Shaping a minibinder for a Paenibacillus glutathione S-transferase

The surface that the binder covers on this glutathione S-transferase from Paenibacillus is made of helices, strands and loops, and it mixes aromatic and aliphatic side chains with polar ones. The binder is a helical protein of 94 residues. All structures and effects on binding described here are computer predictions, not measurements.

Target sequence: MKILHITTQEKWKEAKDKGHYDHDSIASEGFIHCSSPEQVLKVANNLYQGQGNLLLLLIDEDKVNAKVIWEDLYNLNELYPHIYGVLNLEAVINTYDFKPLANGLFQLPAALKGE

Starting binder: MKKLSPAEIVEKFYDLFDKVLKIEDDKEYKKELKRVAKEAKEAFKEIGKNPKYKKIVAKIGEGIYLAQALIDEADKIIKKIKEHLLELLELIKQ

Here is the predicted structure of the unmutated complex.
Amino acid sequence: MKILHITTQEKWKEAKDKGHYDHDSIASEGFIHCSSPEQVLKVANNLYQGQGNLLLLLIDEDKVNAKVIWEDLYNLNELYPHIYGVLNLEAVINTYDFKPLANGLFQLPAALKGE
Amino acid sequence: MKKLSPAEIVEKFYDLFDKVLKIEDDKEYKKELKRVAKEAKEAFKEIGKNPKYKKIVAKIGEGIYLAQALIDEADKIIKKIKEHLLELLELIKQ
């Protein structure tokens, strides 16, 4: 199954240099926050509205070395995918520039529409 | 400068999240939530290193993320964050 993670171009560059993707959320919450294609715009528009220099990481869940759990920790009747550890880079099968429109809102890259 | 105990940190953020719930202006609500969320994430990082508190701190962290990511649900999520803060406080005072 394919899942998405919103990050910065800078963090992705650092990950490529280091050989793995780390995120502060692993230390604070125990996992990397991910989304389905159906969930990602809601997250992007609320959390990252108007921010530039973002990337979407397209992740093949089956290639992730760390444990991936779809869970609903706050009983909101919606499961979100969480990666419980650092993300190995071979699990990232594509990246997409993720720029907001002039109004600050995001749209899915054309390659992911219908996913 | 006064250093807060873990219990005082938890009580501080319980009160701060309670104040966020009382903000009526949407722009002020979002701004204050973002500020409180950033401070809470940093403050709970050290507390969460203790294995006794790790699971509940992680749950609080998810709530802080979700409150911002799902802003239309934020009131509901913040109320649950406050419940988890009380659970953490009980663990600390045992």

The binder's third helix runs past target residues E29, F31, H33, N46 and L47, the following loop meets target K42, and the third and fourth helices both touch target Y74. Each mutant is built on and compared with the baseline, the best design up to that point.

What does K41→R do in the binder's second helix? The lysine only grazes target S28 and E29. Predicted binding is essentially unchanged, and the baseline stays. The arginine forms a salt bridge with target E29, and binder K45 gains one with target D24, but such pairs at the rim may add little because water competes for the charges.

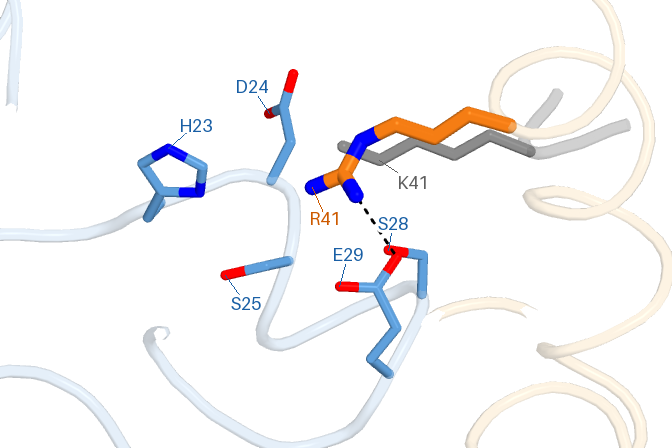
K41→R is shown near target D24, S28 and E29, with the old side chain in gray, the new one in orange and target residues in blue. Here and below, any dashes link polar atoms that lie close in one sampled model; a bond that most other predictions lack is treated as absent in the text.

How does I71→F fare in the binder's loop? The isoleucine rests against target N46. Predicted affinity increases, and this mutant becomes the baseline. The phenylalanine hardly touches N46, so the contacts do not explain the gain.

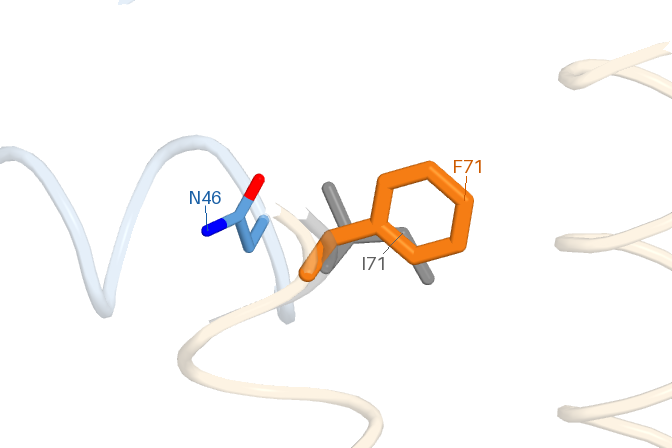
I71→F is shown with target N46.

What happens with L70→K + K80→W? Binder L70 lies against target K42 and Y80, while binder K80 leans on target Y74 and hydrogen-bonds to its backbone. The mutant is expected to be a much weaker binder and is dropped. No reliable bound arrangement emerges. A positive charge beside target K42 could be repelled, or tryptophan could crowd Y74, but the two effects cannot be separated.

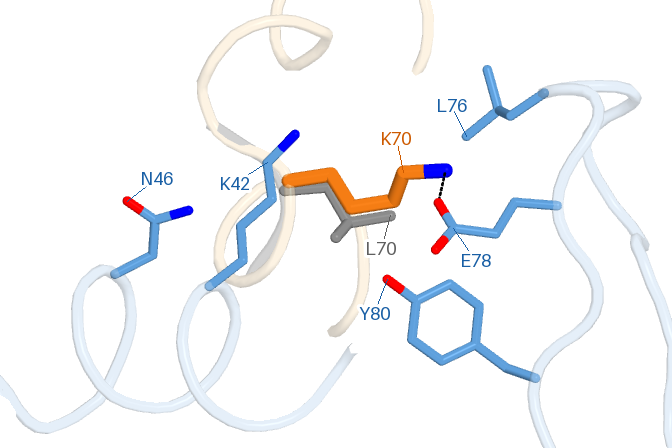
L70→K is shown with target K42, N46 and Y80.

What about K41→A? In the baseline, this binder lysine just brushes target S28. The substitution is expected to hurt binding and is not kept. Alanine brushes S28 too, so direct contacts offer no explanation. Since arginine is tolerated here, a long, positive side chain may suit the nearby acidic target residues D24 and E29.

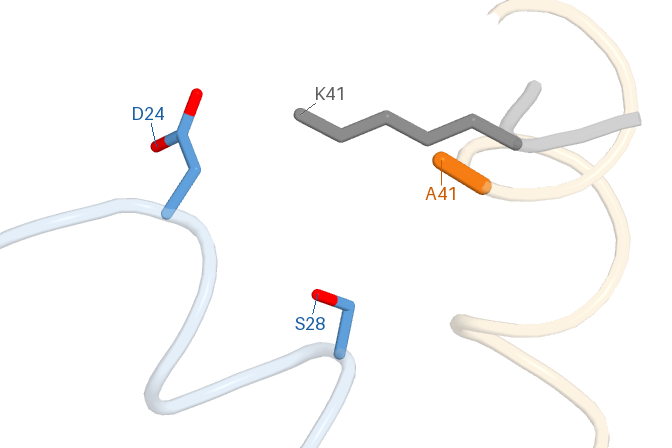
K41→A is shown with target D24 and S28.

Where does E62→H + Q68→E lead? Binder E62 sits against target F31, L73 and Y74 and hydrogen-bonds to target H33, and binder Q68 touches target L47. Predicted binding is improved, and both substitutions enter the baseline. H62 keeps the nonpolar contacts and hydrogen-bonds to target E29 instead, while E68 barely reaches the target. Binder K80 loses its hydrogen bond to Y74, and binder I81 loosens from that ring. Histidine may suit this partly hydrophobic spot near an acid better than glutamate does, though neither substitution is tested alone.

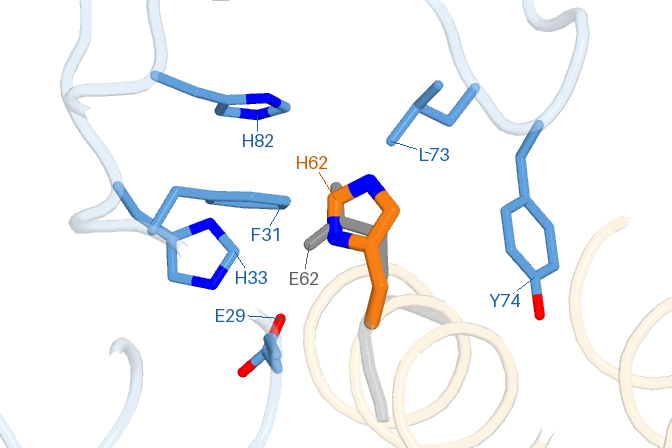
E62→H is shown among target E29, F31, H33, L73 and Y74.

Does I77→V matter in the binder's fourth helix? The isoleucine contacts target Y74 and L76. Predicted affinity stays about the same, so I77 remains. Valine reaches both residues, suggesting that a slightly smaller branched side chain can do the job. Elsewhere, binder E73 meets target L76 and binder K59 stops packing against Y74.

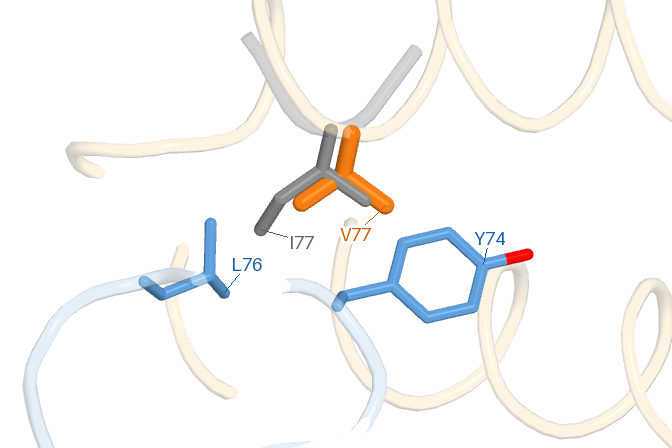
I77→V is shown with target Y74 and L76.

What comes of A69→G + I81→L? Binder A69 touches target L47 and hydrogen-bonds through its backbone to target N46, whereas binder I81 only skims target Y74. Predicted binding is sharply reduced, and the pair is discarded. Glycine keeps the hydrogen bond but loses L47, and leucine still only skims Y74. Losing a methyl group and making the helix more flexible could explain the drop, although position 81 may contribute.

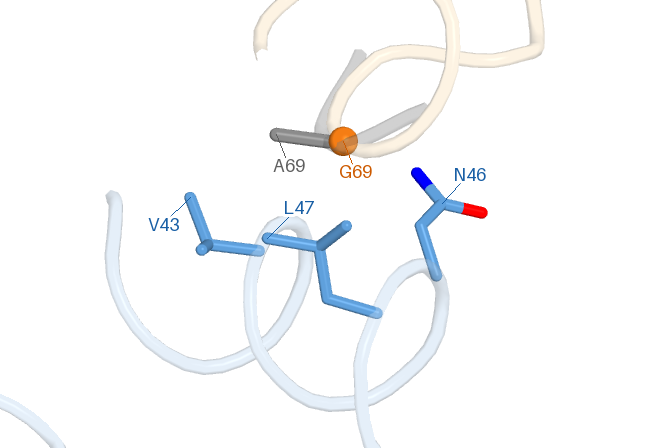
A69→G is shown with target V43, N46 and L47.

What is the effect of I60→L + G63→L in the third helix? Both original binder residues make only glancing contact with target Y74. This mutant is a far poorer predicted binder, and the baseline stands. L60 has no lasting target contact, and L63 presses on Y74. Meanwhile binder K59 loses its packing and backbone hydrogen bond with Y74, and binder A58 leaves target E29. Bulk in place of glycine may push this stretch of helix out of position.

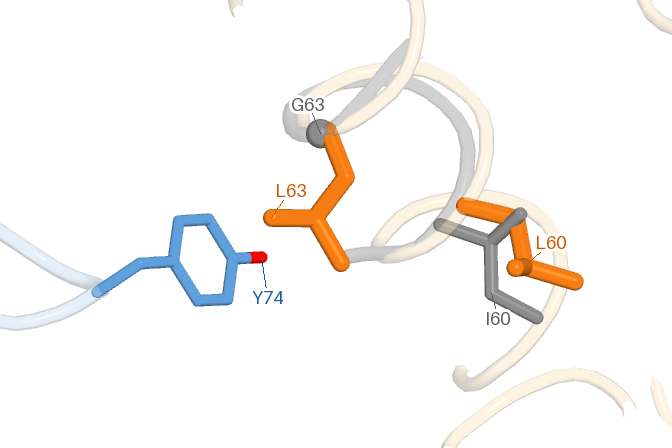
I60→L + G63→L is shown with target Y74.

How does Y65→H + A69→L compare? Binder Y65 lies across target H33 and L47, and binder A69 meets target L47 and N46. Predicted affinity decreases, so neither is adopted. H65 hydrogen-bonds to H33 but gives up L47. L69 adds contact with target V43, while binder L70 loses target Y80. The new contacts may not repay a smaller ring at 65 and a disturbed loop.

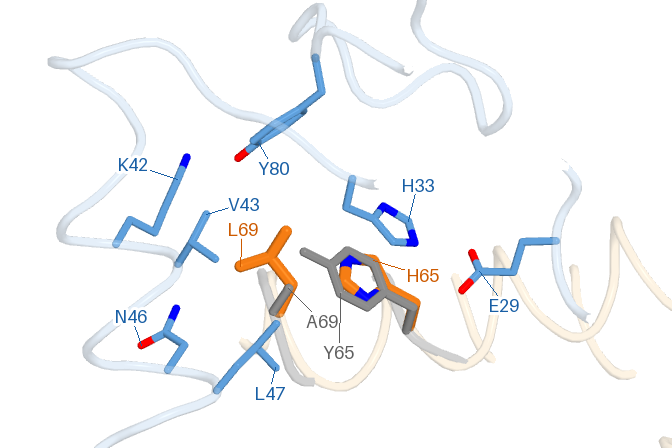
Y65→H + A69→L is shown with target H33, V43, N46, L47 and Y80.

And K80→M? This binder lysine rests on target Y74. The substitution is expected to make no real difference, and the lysine stays. Methionine rests on the same ring, and binder E73 picks up target L76. The contact probably relies on the long nonpolar stretch that both side chains share, with little need for charge.

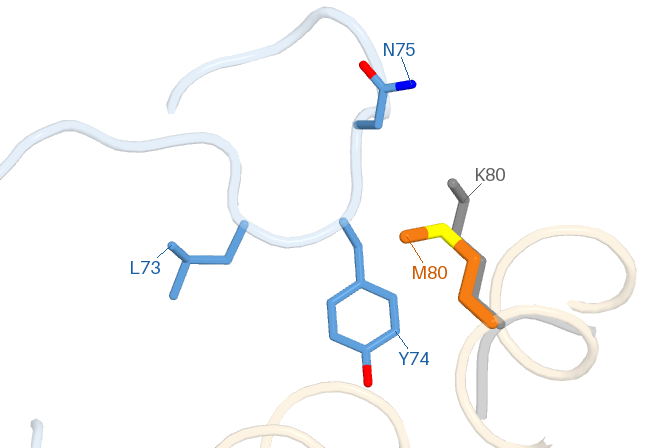
K80→M is shown with target L73, Y74 and N75.

What follows from A58→S + Y65→K? Binder A58 touches target E29, and binder Y65 covers target H33 and L47. Together the substitutions are expected to hurt binding, and they are set aside. Serine still touches E29, lysine reaches E29, H33 and L47, and binder L66 gains target L76. A flexible chain may cover this surface less well than a flat ring, though serine's lower preference for helices could also matter.

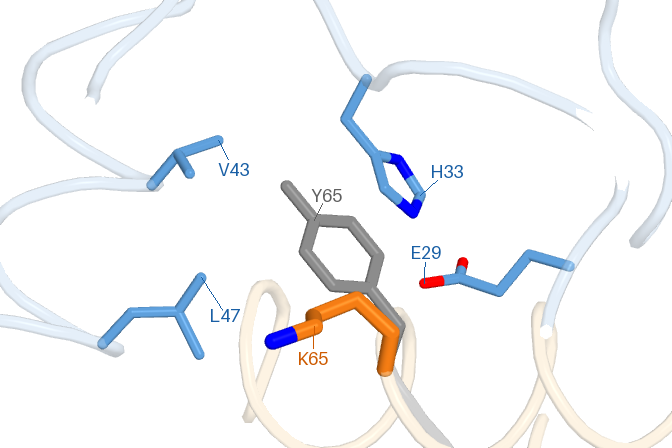
Y65→K is shown with target E29, H33, V43 and L47.

What does K30→R + K59→L bring? Binder K30, in the second helix, grazes target N45 and N46, while binder K59 packs against target Y74 and hydrogen-bonds to it through the backbone. The mutant is expected to be a stronger binder and becomes the baseline. R30 barely meets N46, and L59 preserves both interactions with Y74. Binder I81 settles back against Y74, and binder H62 now also packs against target E29. Leucine may be a better neighbor for the tyrosine ring, but the credit belongs to the pair.

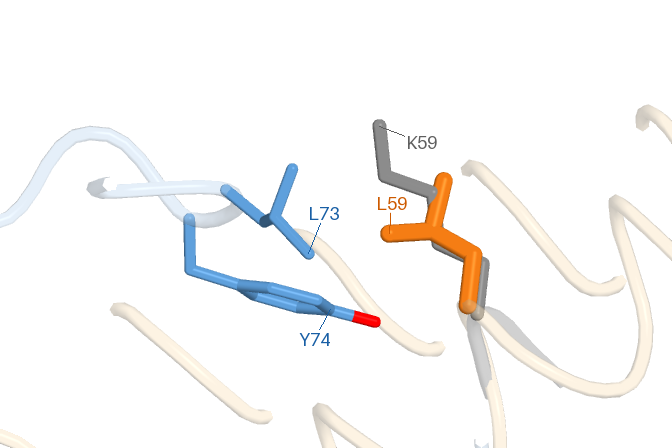
K59→L is shown with target L73 and Y74.

How about R30→Q + A69→Y? Binder R30 brushes target N46, and binder A69 sits by target N46 and L47. Predicted affinity decreases steeply, and the baseline is retained. Q30 makes no consistent target contact. Y69 spreads over target V43, N46 and L47 and hydrogen-bonds to target Y80, but binder L70 loses Y80, as it does in the mutant carrying L69. A large residue here may displace its neighbor, and removing the charge at 30 could add to the cost.

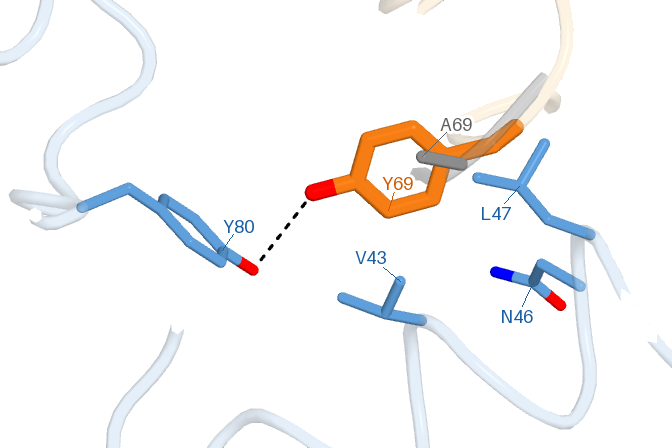
A69→Y is shown with target V43, N46, L47 and Y80.

What results from I60→E + L70→Y? Binder I60 hardly touches target Y74, and binder L70 nestles against target K42 and Y80. Predicted binding is greatly reduced, so the mutant is dropped. E60 remains marginal, Y70 adds target V43, and binder D72 forms a salt bridge with target K42. These contacts do not account for the loss. Position 60 may support the binder's own fold, or position 70 may favor leucine's shape.

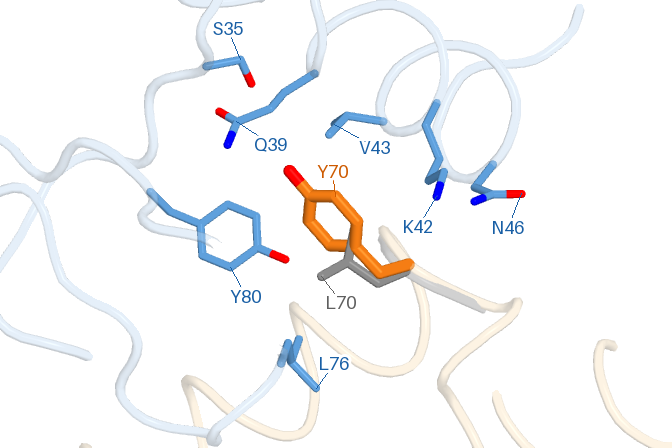
L70→Y is shown with target K42, V43 and Y80.

How does the design respond to R30→M + Y65→Q? Binder R30 lies at the edge of target N46, and binder Y65 spans target H33 and L47. The result is a much poorer predicted binder, which is not carried forward. M30 has no stable contact with the target. Q65 touches target E29 and H33 but loses L47, and binder K41 gains a salt bridge with target D24. Losing the broad tyrosine ring is again a plausible cause, though position 30 may share the blame.

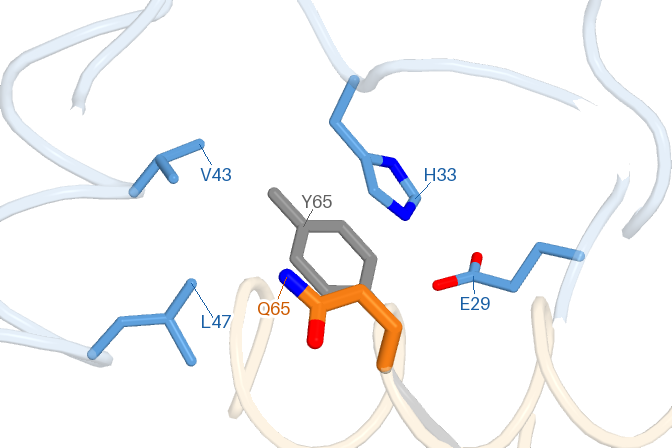
Y65→Q is shown with target E29, H33, V43 and L47.

What does G63→V + A69→I do? Binder G63 lightly touches target Y74, and binder A69 contacts target L47 and, through its backbone, N46. The pair is expected to hurt binding badly and is rejected. The model finds no convincing placement on the target. Both side chains add bulk and branch close to the backbone, so either could crowd the interface or strain the helix.

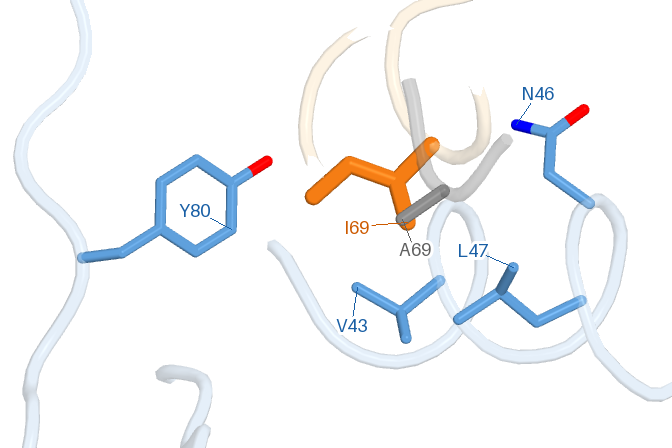
A69→I is shown with target V43, N46, L47 and Y80.

Which design comes out best? It carries K30→R + K59→L + E62→H + Q68→E + I71→F. It is a far better predicted binder than the start, and its interface is modelled with confidence.

Final binder: MKKLSPAEIVEKFYDLFDKVLKIEDDKEYRKELKRVAKEAKEAFKEIGKNPKYKKIVALIGHGIYLAEALFDEADKIIKKIKEHLLELLELIKQ

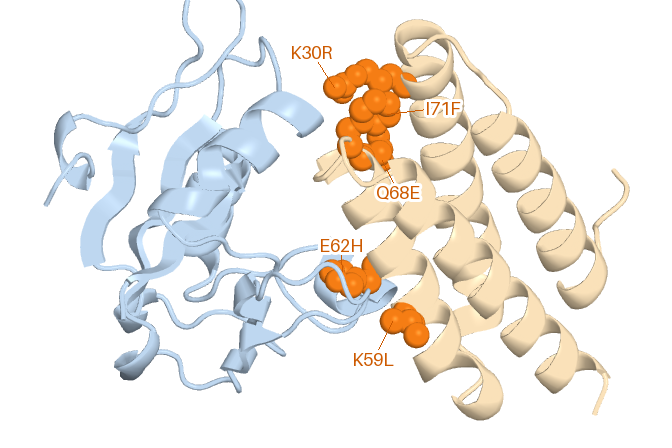
The final complex is shown with the target in pale blue, the binder in pale orange and the side chains that differ from the start as orange spheres.

What does this target want from a binder? The predictions favor surrounding target Y74 with largely nonpolar contacts, supplied by binder L59, L66, I77, K80, I81 and H84, plus a backbone hydrogen bond from position 59. Valine also serves at 77, and methionine at 80. They favor a polar ring at binder 62, between target E29 and F31, and tyrosine at 65, across target H33 and L47. Binder 69 does best as alanine beside target N46 and L47, and 70 as leucine against target K42 and Y80. At the margins, phenylalanine is preferred at binder 71 and a positive side chain at 41.

The predictions argue against adding bulk at binder 63, making 69 larger or smaller, and replacing I60, Y65 or L70, although all of that evidence comes from paired substitutions. Extra contacts and salt bridges are no guarantee of higher predicted affinity, and preserving the close fit of the third helix appears to matter more.